Substitutions in an antibody Fv against a NarL/FixJ family response regulator

The target was a DNA-binding response regulator of the NarL/FixJ family from Actinomycetes, possibly a single domain of the protein. The modelled site covered several helices and their adjoining loops.

Target sequence: MASLTERETEVLACLGEGMTNGQIAGRLCLSEATVKGHVSRLLEKLGCDNRTRAGLLAYEAGLR

Starting Fv: VH: EVQLVESGGGVVQPGRSLRLSCAASEFTENDLGTHWVRQAPGKGLEWVALIGQVYGNTYYADSVKGRFTISRDNSKNTLYLQMNSLRAEDTAVYYCARSVIIDDDTGRYMSVWGQGTTVTVSS VL: EIVMTQSPAFMSATPGDKVNISCKASQDIDDFLNWYQQKPGEAAIFIIQEVSTLQPGISPRFSGSGYGTDFTLTINNIESEDAAYYFCLQRKNFPRTFGGGTKVEIK

Folding the sequences together gives this model.
Amino acid sequence: MASLTERETEVLACLGEGMTNGQIAGRLCLSEATVKGHVSRLLEKLGCDNRTRAGLLAYEAGLR
Amino acid sequence: EVQLVESGGGVVQPGRSLRLSCAASEFTENDLGTHWVRQAPGKGLEWVALIGQVYGNTYYADSVKGRFTISRDNSKNTLYLQMNSLRAEDTAVYYCARSVIIDDDTGRYMSVWGQGTTVTVSS
Amino acid sequence: EIVMTQSPAFMSATPGDKVNISCKASQDIDDFLNWYQQKPGEAAIFIIQEVSTLQPGISPRFSGSGYGTDFTLTINNIESEDAAYYFCLQRKNFPRTFGGGTKVEIK
Repeated sequence: MASLTERETEVLACLGEGMTNGQIAGRLCLSEATVKGHVSRLLEKLGCDNRTRAGLLAYEAGLR
Repeated sequence: EVQLVESGGGVVQPGRSLRLSCAASEFTENDLGTHWVRQAPGKGLEWVALIGQVYGNTYYADSVKGRFTISRDNSKNTLYLQMNSLRAEDTAVYYCARSVIIDDDTGRYMSVWGQGTTVTVSS
Repeated sequence: EIVMTQSPAFMSATPGDKVNISCKASQDIDDFLNWYQQKPGEAAIFIIQEVSTLQPGISPRFSGSGYGTDFTLTINNIESEDAAYYFCLQRKNFPRTFGGGTKVEIK
């Protein structure tokens, strides 16, 4: 996780909780469009297809 | 501005190996994911492989799985594609592509492509 | 793997026309659909991210729509410089897959 920004880490944590973009937007005080951009960027950075795979990858990395 | 330059293409016989390189014009912490895409003569685009920036996880098209290996040398900011057991159907122009952050506040990113390097597999 | 089917494979347009290019996925890909433009002998250019988000430097004449399995790239007021191949790409699942492409010619 050292290469993730603070914002990226916050978004990843929300994805791990199964939150929607609207829920993340509310929690982080962002628009849904902005949240969508961060989720898309995070998926690309992690090399993941979707939110579920990103959460699993982060969980597996965190357990080690 | 980030520019990508592919190299290592050439003409080889079936069964041989080649290693493609993709060098970035500058090192940047804004790089996200990097991948290879190929295009056979007169054909459409085919995604080949991707390597994740954070965990180094790799993914391959079924047509190349087990024969090609994508890797990255962070010290040289260079992406590689090791191509083993080459076949005539691997003949293509190979492009590298990199996703780059364009707006940290919104999380938007863009994809930058190189000009390509040509691989020809023929006997 | 998810099969992406583009239609039409080929079209001819007159400057000023509105052009629609269809891309259909063999299974639900939500909005994980990108569009690329490729002129002959050149690398592709990323034009639209995730259905409708226009990339920097791309003309606002380009727009996109759709969700799930049916997607459309629209070129309004088409110009001669828009003559190219257009490809969709799904990134919902690995392997990522492109559509077969649509060649657009301008009369």

The site ran mainly from A33 to D49, with additional residues from the M1 to E8 stretch and L57. Target residues have no prefix here, while H: and L: mark the binder's heavy and light chains, each numbered sequentially. All structures and changes in binding were predicted, and none was measured. Each design was built on the best one so far, called the reference, and compared with it.

The first design combined H:I101L and H:T106I in CDR-H3. The starting Fv could not be placed reliably on the target, so neither old residue had assignable contacts. Predicted affinity was about the same. Placement remained uncertain, and the substitutions were dropped.

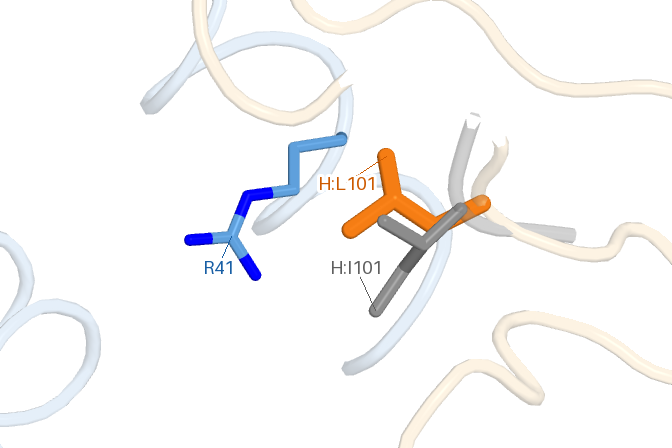
H:I101L beside target R41, with the old side chain gray, the new one orange and target residues blue, as in all close-ups. Dashes in these pictures mark polar contacts in a single prediction; the text goes by what most predictions agree on, which may be fewer bonds.

Next, H:G107P put a rigid proline in place of a CDR-H3 glycine whose partners were likewise unknown. Expected affinity was essentially unchanged. Restricting the loop here did not by itself define a binding mode, so glycine stayed.

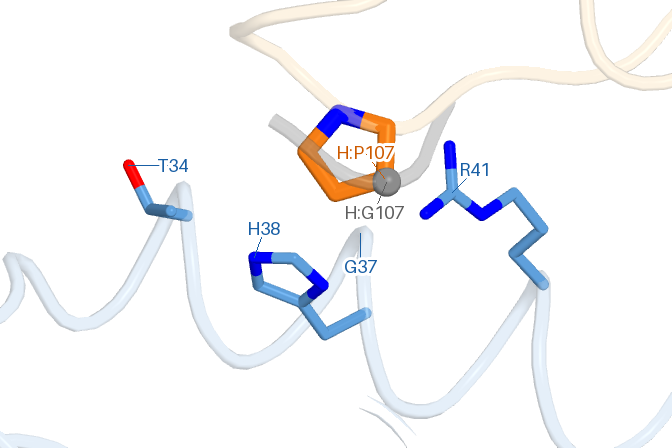
H:G107P with target T34, G37, H38 and R41.

H:D104N and H:D105N neutralized two CDR-H3 aspartates, again without known contacts. Predicted affinity decreased, and both aspartates were retained. Negative charge may suit a site with several basic residues, but there was no dependable structure to check, and the two effects could not be separated.

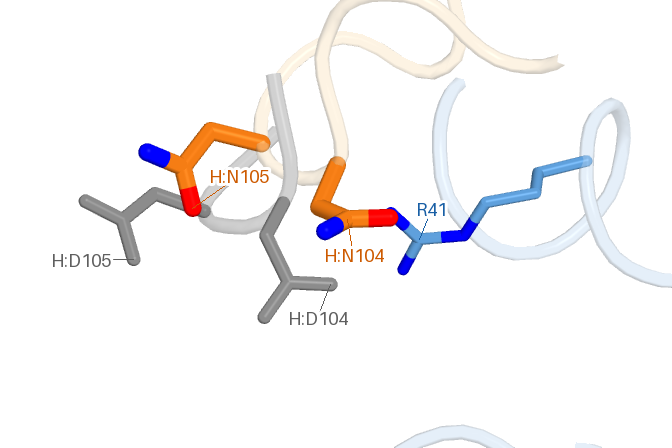
H:D104N and H:D105N with target R41.

H:G52A added a methyl group in CDR-H2 of the still unplaced starting Fv. This design was far more likely to bind, by the model, and became the reference. The Fv now had a defined position, with H:A52 just grazing E44, K45, L46 and G47. Such light contact suggested that alanine helped mainly by steadying the loop, since it permits fewer backbone conformations than glycine.

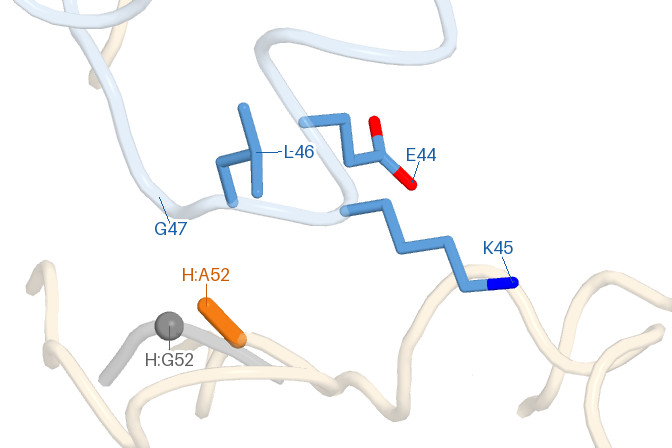
H:G52A with target E44, K45, L46 and G47.

On that background, H:G107K replaced the CDR-H3 glycine, whose backbone now hydrogen-bonded to R41. Predicted affinity was much lower, and the Fv lost its defined placement. Lysine may have distorted the turn or brought positive charge too close to R41.

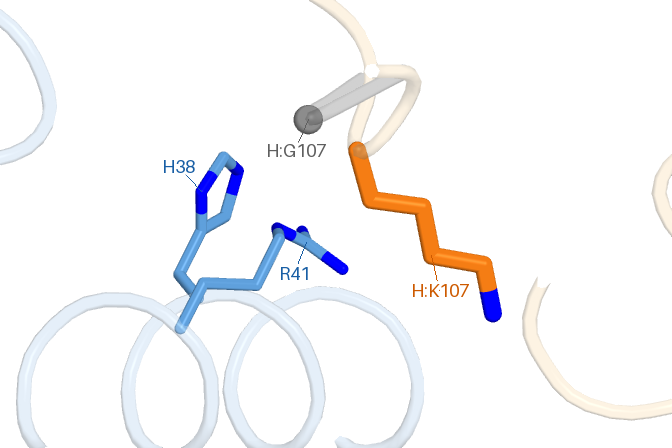
H:G107K laid onto the reference pose, with target H38 and R41.

L:D30K reversed the charge of a CDR-L1 aspartate that lay against K36 and formed a salt bridge with it. The modelled interface deteriorated sharply, leaving no reliable arrangement. An attraction had probably become a repulsion between two lysines.

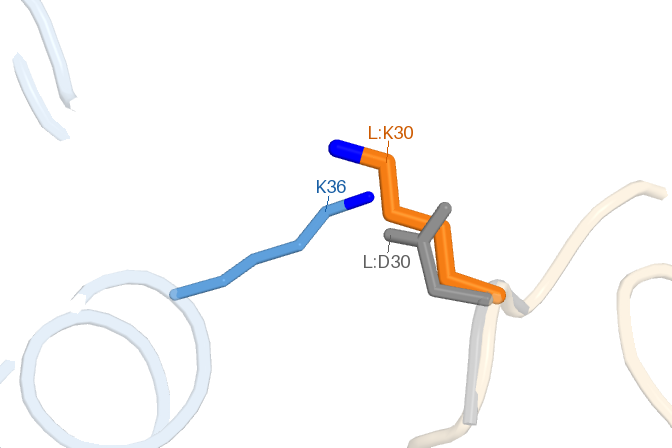
L:D30K laid onto the reference pose, with target K36.

In CDR-H1, H:L32K changed a leucine that rested against R41. This was expected to reduce affinity greatly, and no new contacts could be assigned. Leucine can cover the hydrocarbon part of an arginine, whereas lysine likely added an unfavorable charge beside it.

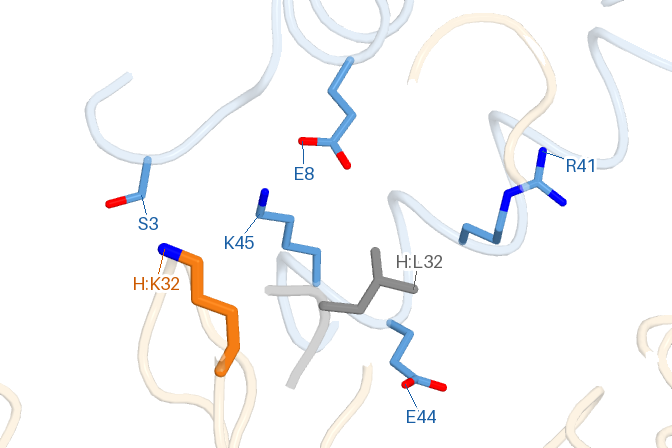
H:L32K laid onto the reference pose, with target E8, R41, E44 and K45.

L:D31Q replaced a CDR-L1 aspartate that had no consistent target contact. Predicted affinity increased, and the substitution joined H:A52 in the reference. The glutamine hydrogen-bonded to the backbone of A33 and lay along K36, while neighboring L:F32 gained contact with G37. The longer side chain, able to donate hydrogen bonds, apparently reached a partner that aspartate could not use.

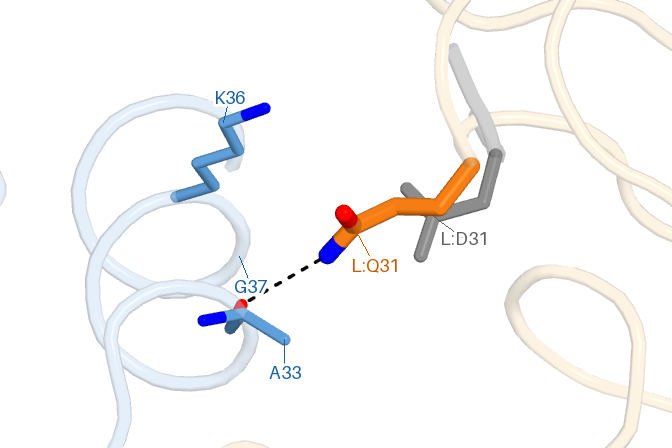
L:D31Q with target A33, K36 and G37.

H:I101L then returned on its own, at a CDR-H3 isoleucine that only brushed E8 and R41. The design was far less likely to bind, by the model, and its placement became uncertain. Those faint contacts did not explain the loss. Isoleucine's branching near the backbone may have supported the loop, which would have mattered little in the unplaced starting Fv.

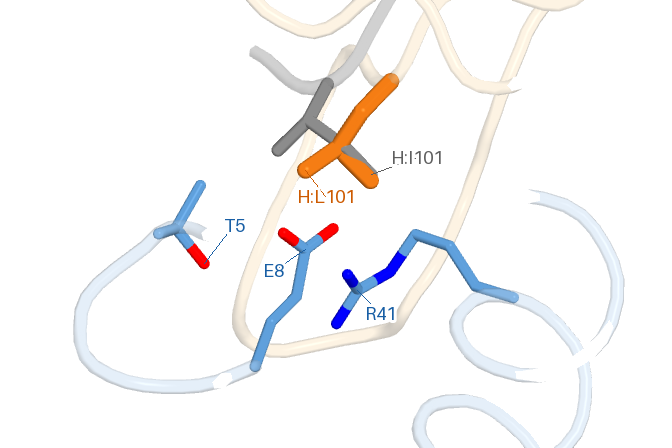
H:I101L with target T5, E8 and R41.

H:G107P was also revisited, replacing the glycine whose backbone bonded to R41. Predicted affinity decreased steeply, with no dependable binding mode. As with lysine, the loop in this background may have needed a conformation that glycine allowed more easily.

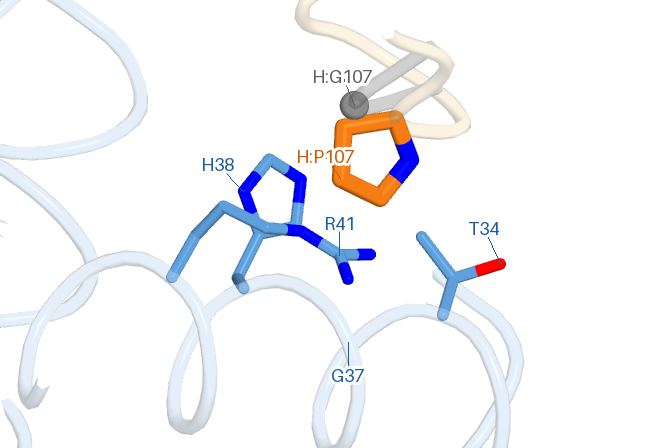
H:G107P alongside target T34, G37, H38 and R41.

L:E50I exchanged a CDR-L2 glutamate, salt-bridged to R41, for a hydrophobic residue. The modelled interface deteriorated badly and was no longer well defined. The likely cost was leaving R41 without this countercharge.

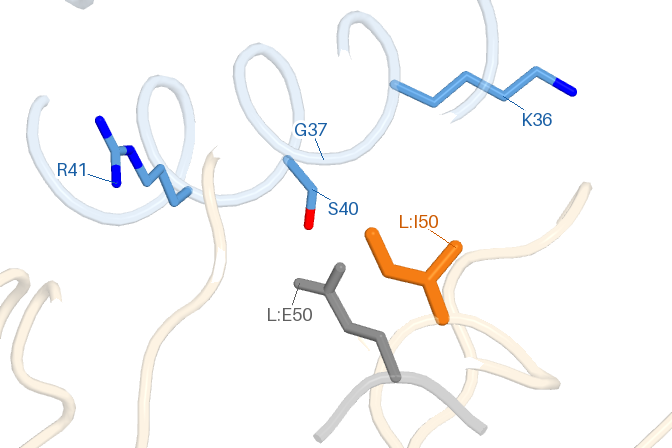
L:E50I with target K36, G37, S40 and R41.

The next design paired H:D31S in CDR-H1 with H:G107P. The aspartate had made marginal contact with K45, and the glycine had its backbone bond to R41. Predicted affinity was higher, and both substitutions entered the reference.

H:S31 still only skimmed K45, while H:P107 sat against G37 and H38. H:I101 settled onto R41, the H:D103 backbone gained a hydrogen bond to R41, and H:Y59 met D49. In exchange, the H:E29 backbone bond to K45, the packing of H:Q53 against K45 and the H:D105 salt bridge to R7 were lost. Proline alone had fared very poorly on the same reference, so serine made the difference in its presence, perhaps by letting the loops rearrange around it. Serine was never tested alone.

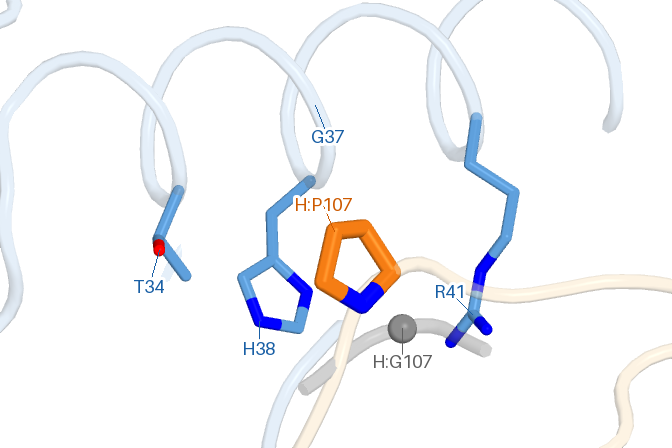
H:G107P from the paired design, with target T34, G37, H38 and R41.

L:R91D reversed a CDR-L3 arginine that hydrogen-bonded to S40 and formed a salt bridge with E44. Predicted affinity was far lower, and the Fv could not be positioned with confidence. Aspartate was probably too short to reach S40 and was presumably repelled by E44.

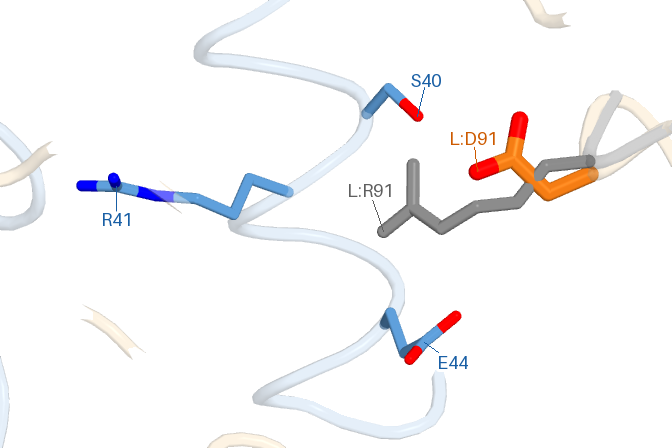
L:R91D laid onto the reference pose, with target S40, R41 and E44.

H:H35Y enlarged a CDR-H1 histidine that hydrogen-bonded to E44. The modelled interface deteriorated greatly. Tyrosine kept a bond to E44, but the binder shifted. H:L32 moved from R41 to E44, H:L50 left E44 and H:N57 stopped packing against G47, while H:Q53 and H:V54 gained contact with K45 and L4, respectively. The larger ring seemed to preserve one bond at the expense of the surrounding fit.

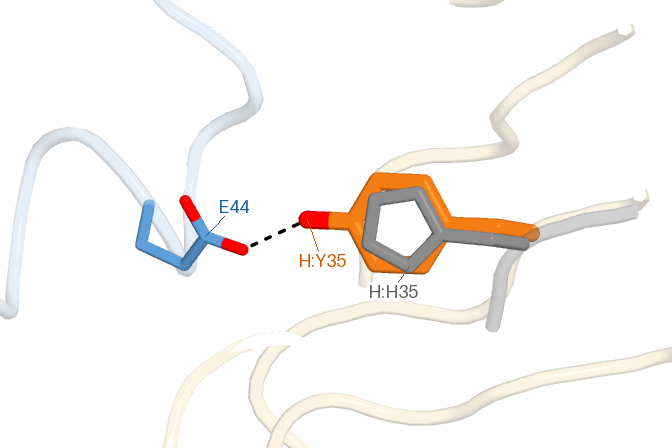
H:H35Y with target E44, with the reference binder laid onto the new pose.

L:Q55L altered a CDR-L2 glutamine with no persistent target contact. The design was much less likely to bind, by the model, and lacked a reliable placement. Target contacts offered no explanation, though the glutamine may have supported the Fv's own structure.

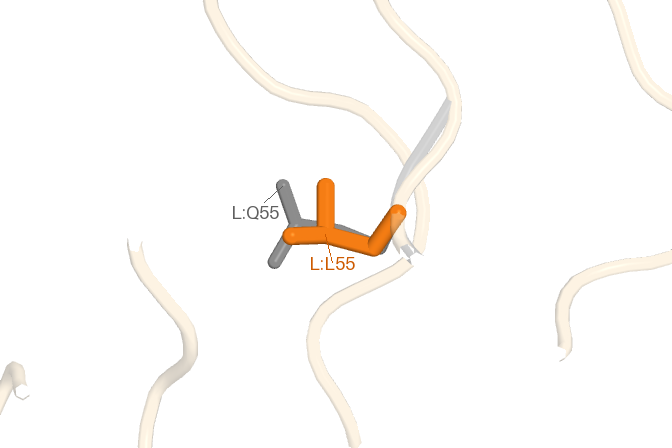
L:Q55L laid onto the reference pose, with no target residue close enough to draw.

H:L50K put a positive charge on a CDR-H2 position where leucine leaned against E44. Predicted affinity decreased. Yet lysine kept that packing and added both a salt bridge to E44 and a hydrogen bond to its backbone, and H:L32 also gained contact with E44. Possibly the cost of burying another charge outweighed these gains, since L:R91 and L:R96 already paired with that glutamate.

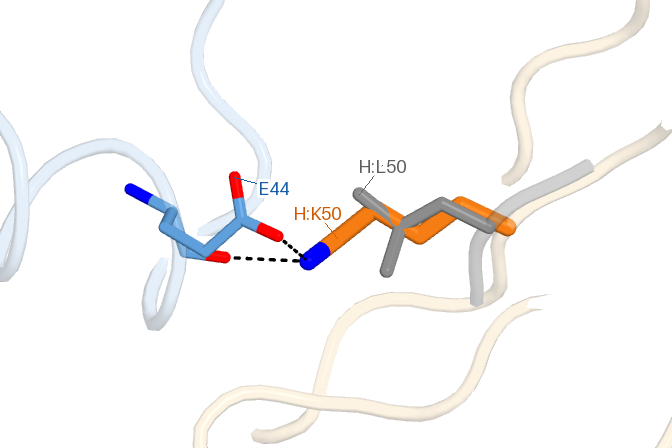
H:L50K with target E44.

The best design overall carried H:D31S, H:G52A, H:G107P and L:D31Q. It had a confidently modelled interface and far higher predicted affinity than the starting Fv.

Final Fv: VH: EVQLVESGGGVVQPGRSLRLSCAASEFTENSLGTHWVRQAPGKGLEWVALIAQVYGNTYYADSVKGRFTISRDNSKNTLYLQMNSLRAEDTAVYYCARSVIIDDDTPRYMSVWGQGTTVTVSS VL: EIVMTQSPAFMSATPGDKVNISCKASQDIDQFLNWYQQKPGEAAIFIIQEVSTLQPGISPRFSGSGYGTDFTLTINNIESEDAAYYFCLQRKNFPRTFGGGTKVEIK

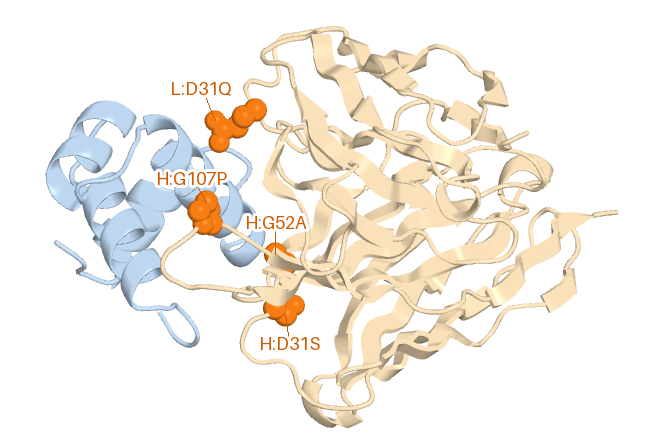
The final complex, with the target pale blue, the binder pale orange and side chains that differ from the start as orange spheres.

Overall, the predictions favored a binder organized around R41 and E44. R41 was best met by hydrophobic or aromatic packing from H:L32, H:I101 and H:Y109, plus hydrogen bonds from the CDR-H3 backbone. E44 was served by arginines at L:91 and L:96, histidine at H:35 and leucine at H:50. With alanine at H:52, CDR-H2 followed K45 through D49, bonding to the target backbone and packing through H:V54, H:Y55 and H:Y59.

Around that core, the predictions favored glutamine at L:31 for A33 and K36, and proline at H:107 against G37 and H38, but only together with H:S31. They also favored keeping the H:D104 and H:D105 pair near T5, R7 and H38. Acids at L:30 and L:50 mattered when tested, although their salt bridges were not among the final contacts. The changes to avoid were positive charge near K36 or R41, negative charge facing E44, extra bulk at H:35 and lysine at H:50, along with the innocuous-looking leucines at H:101 and L:55.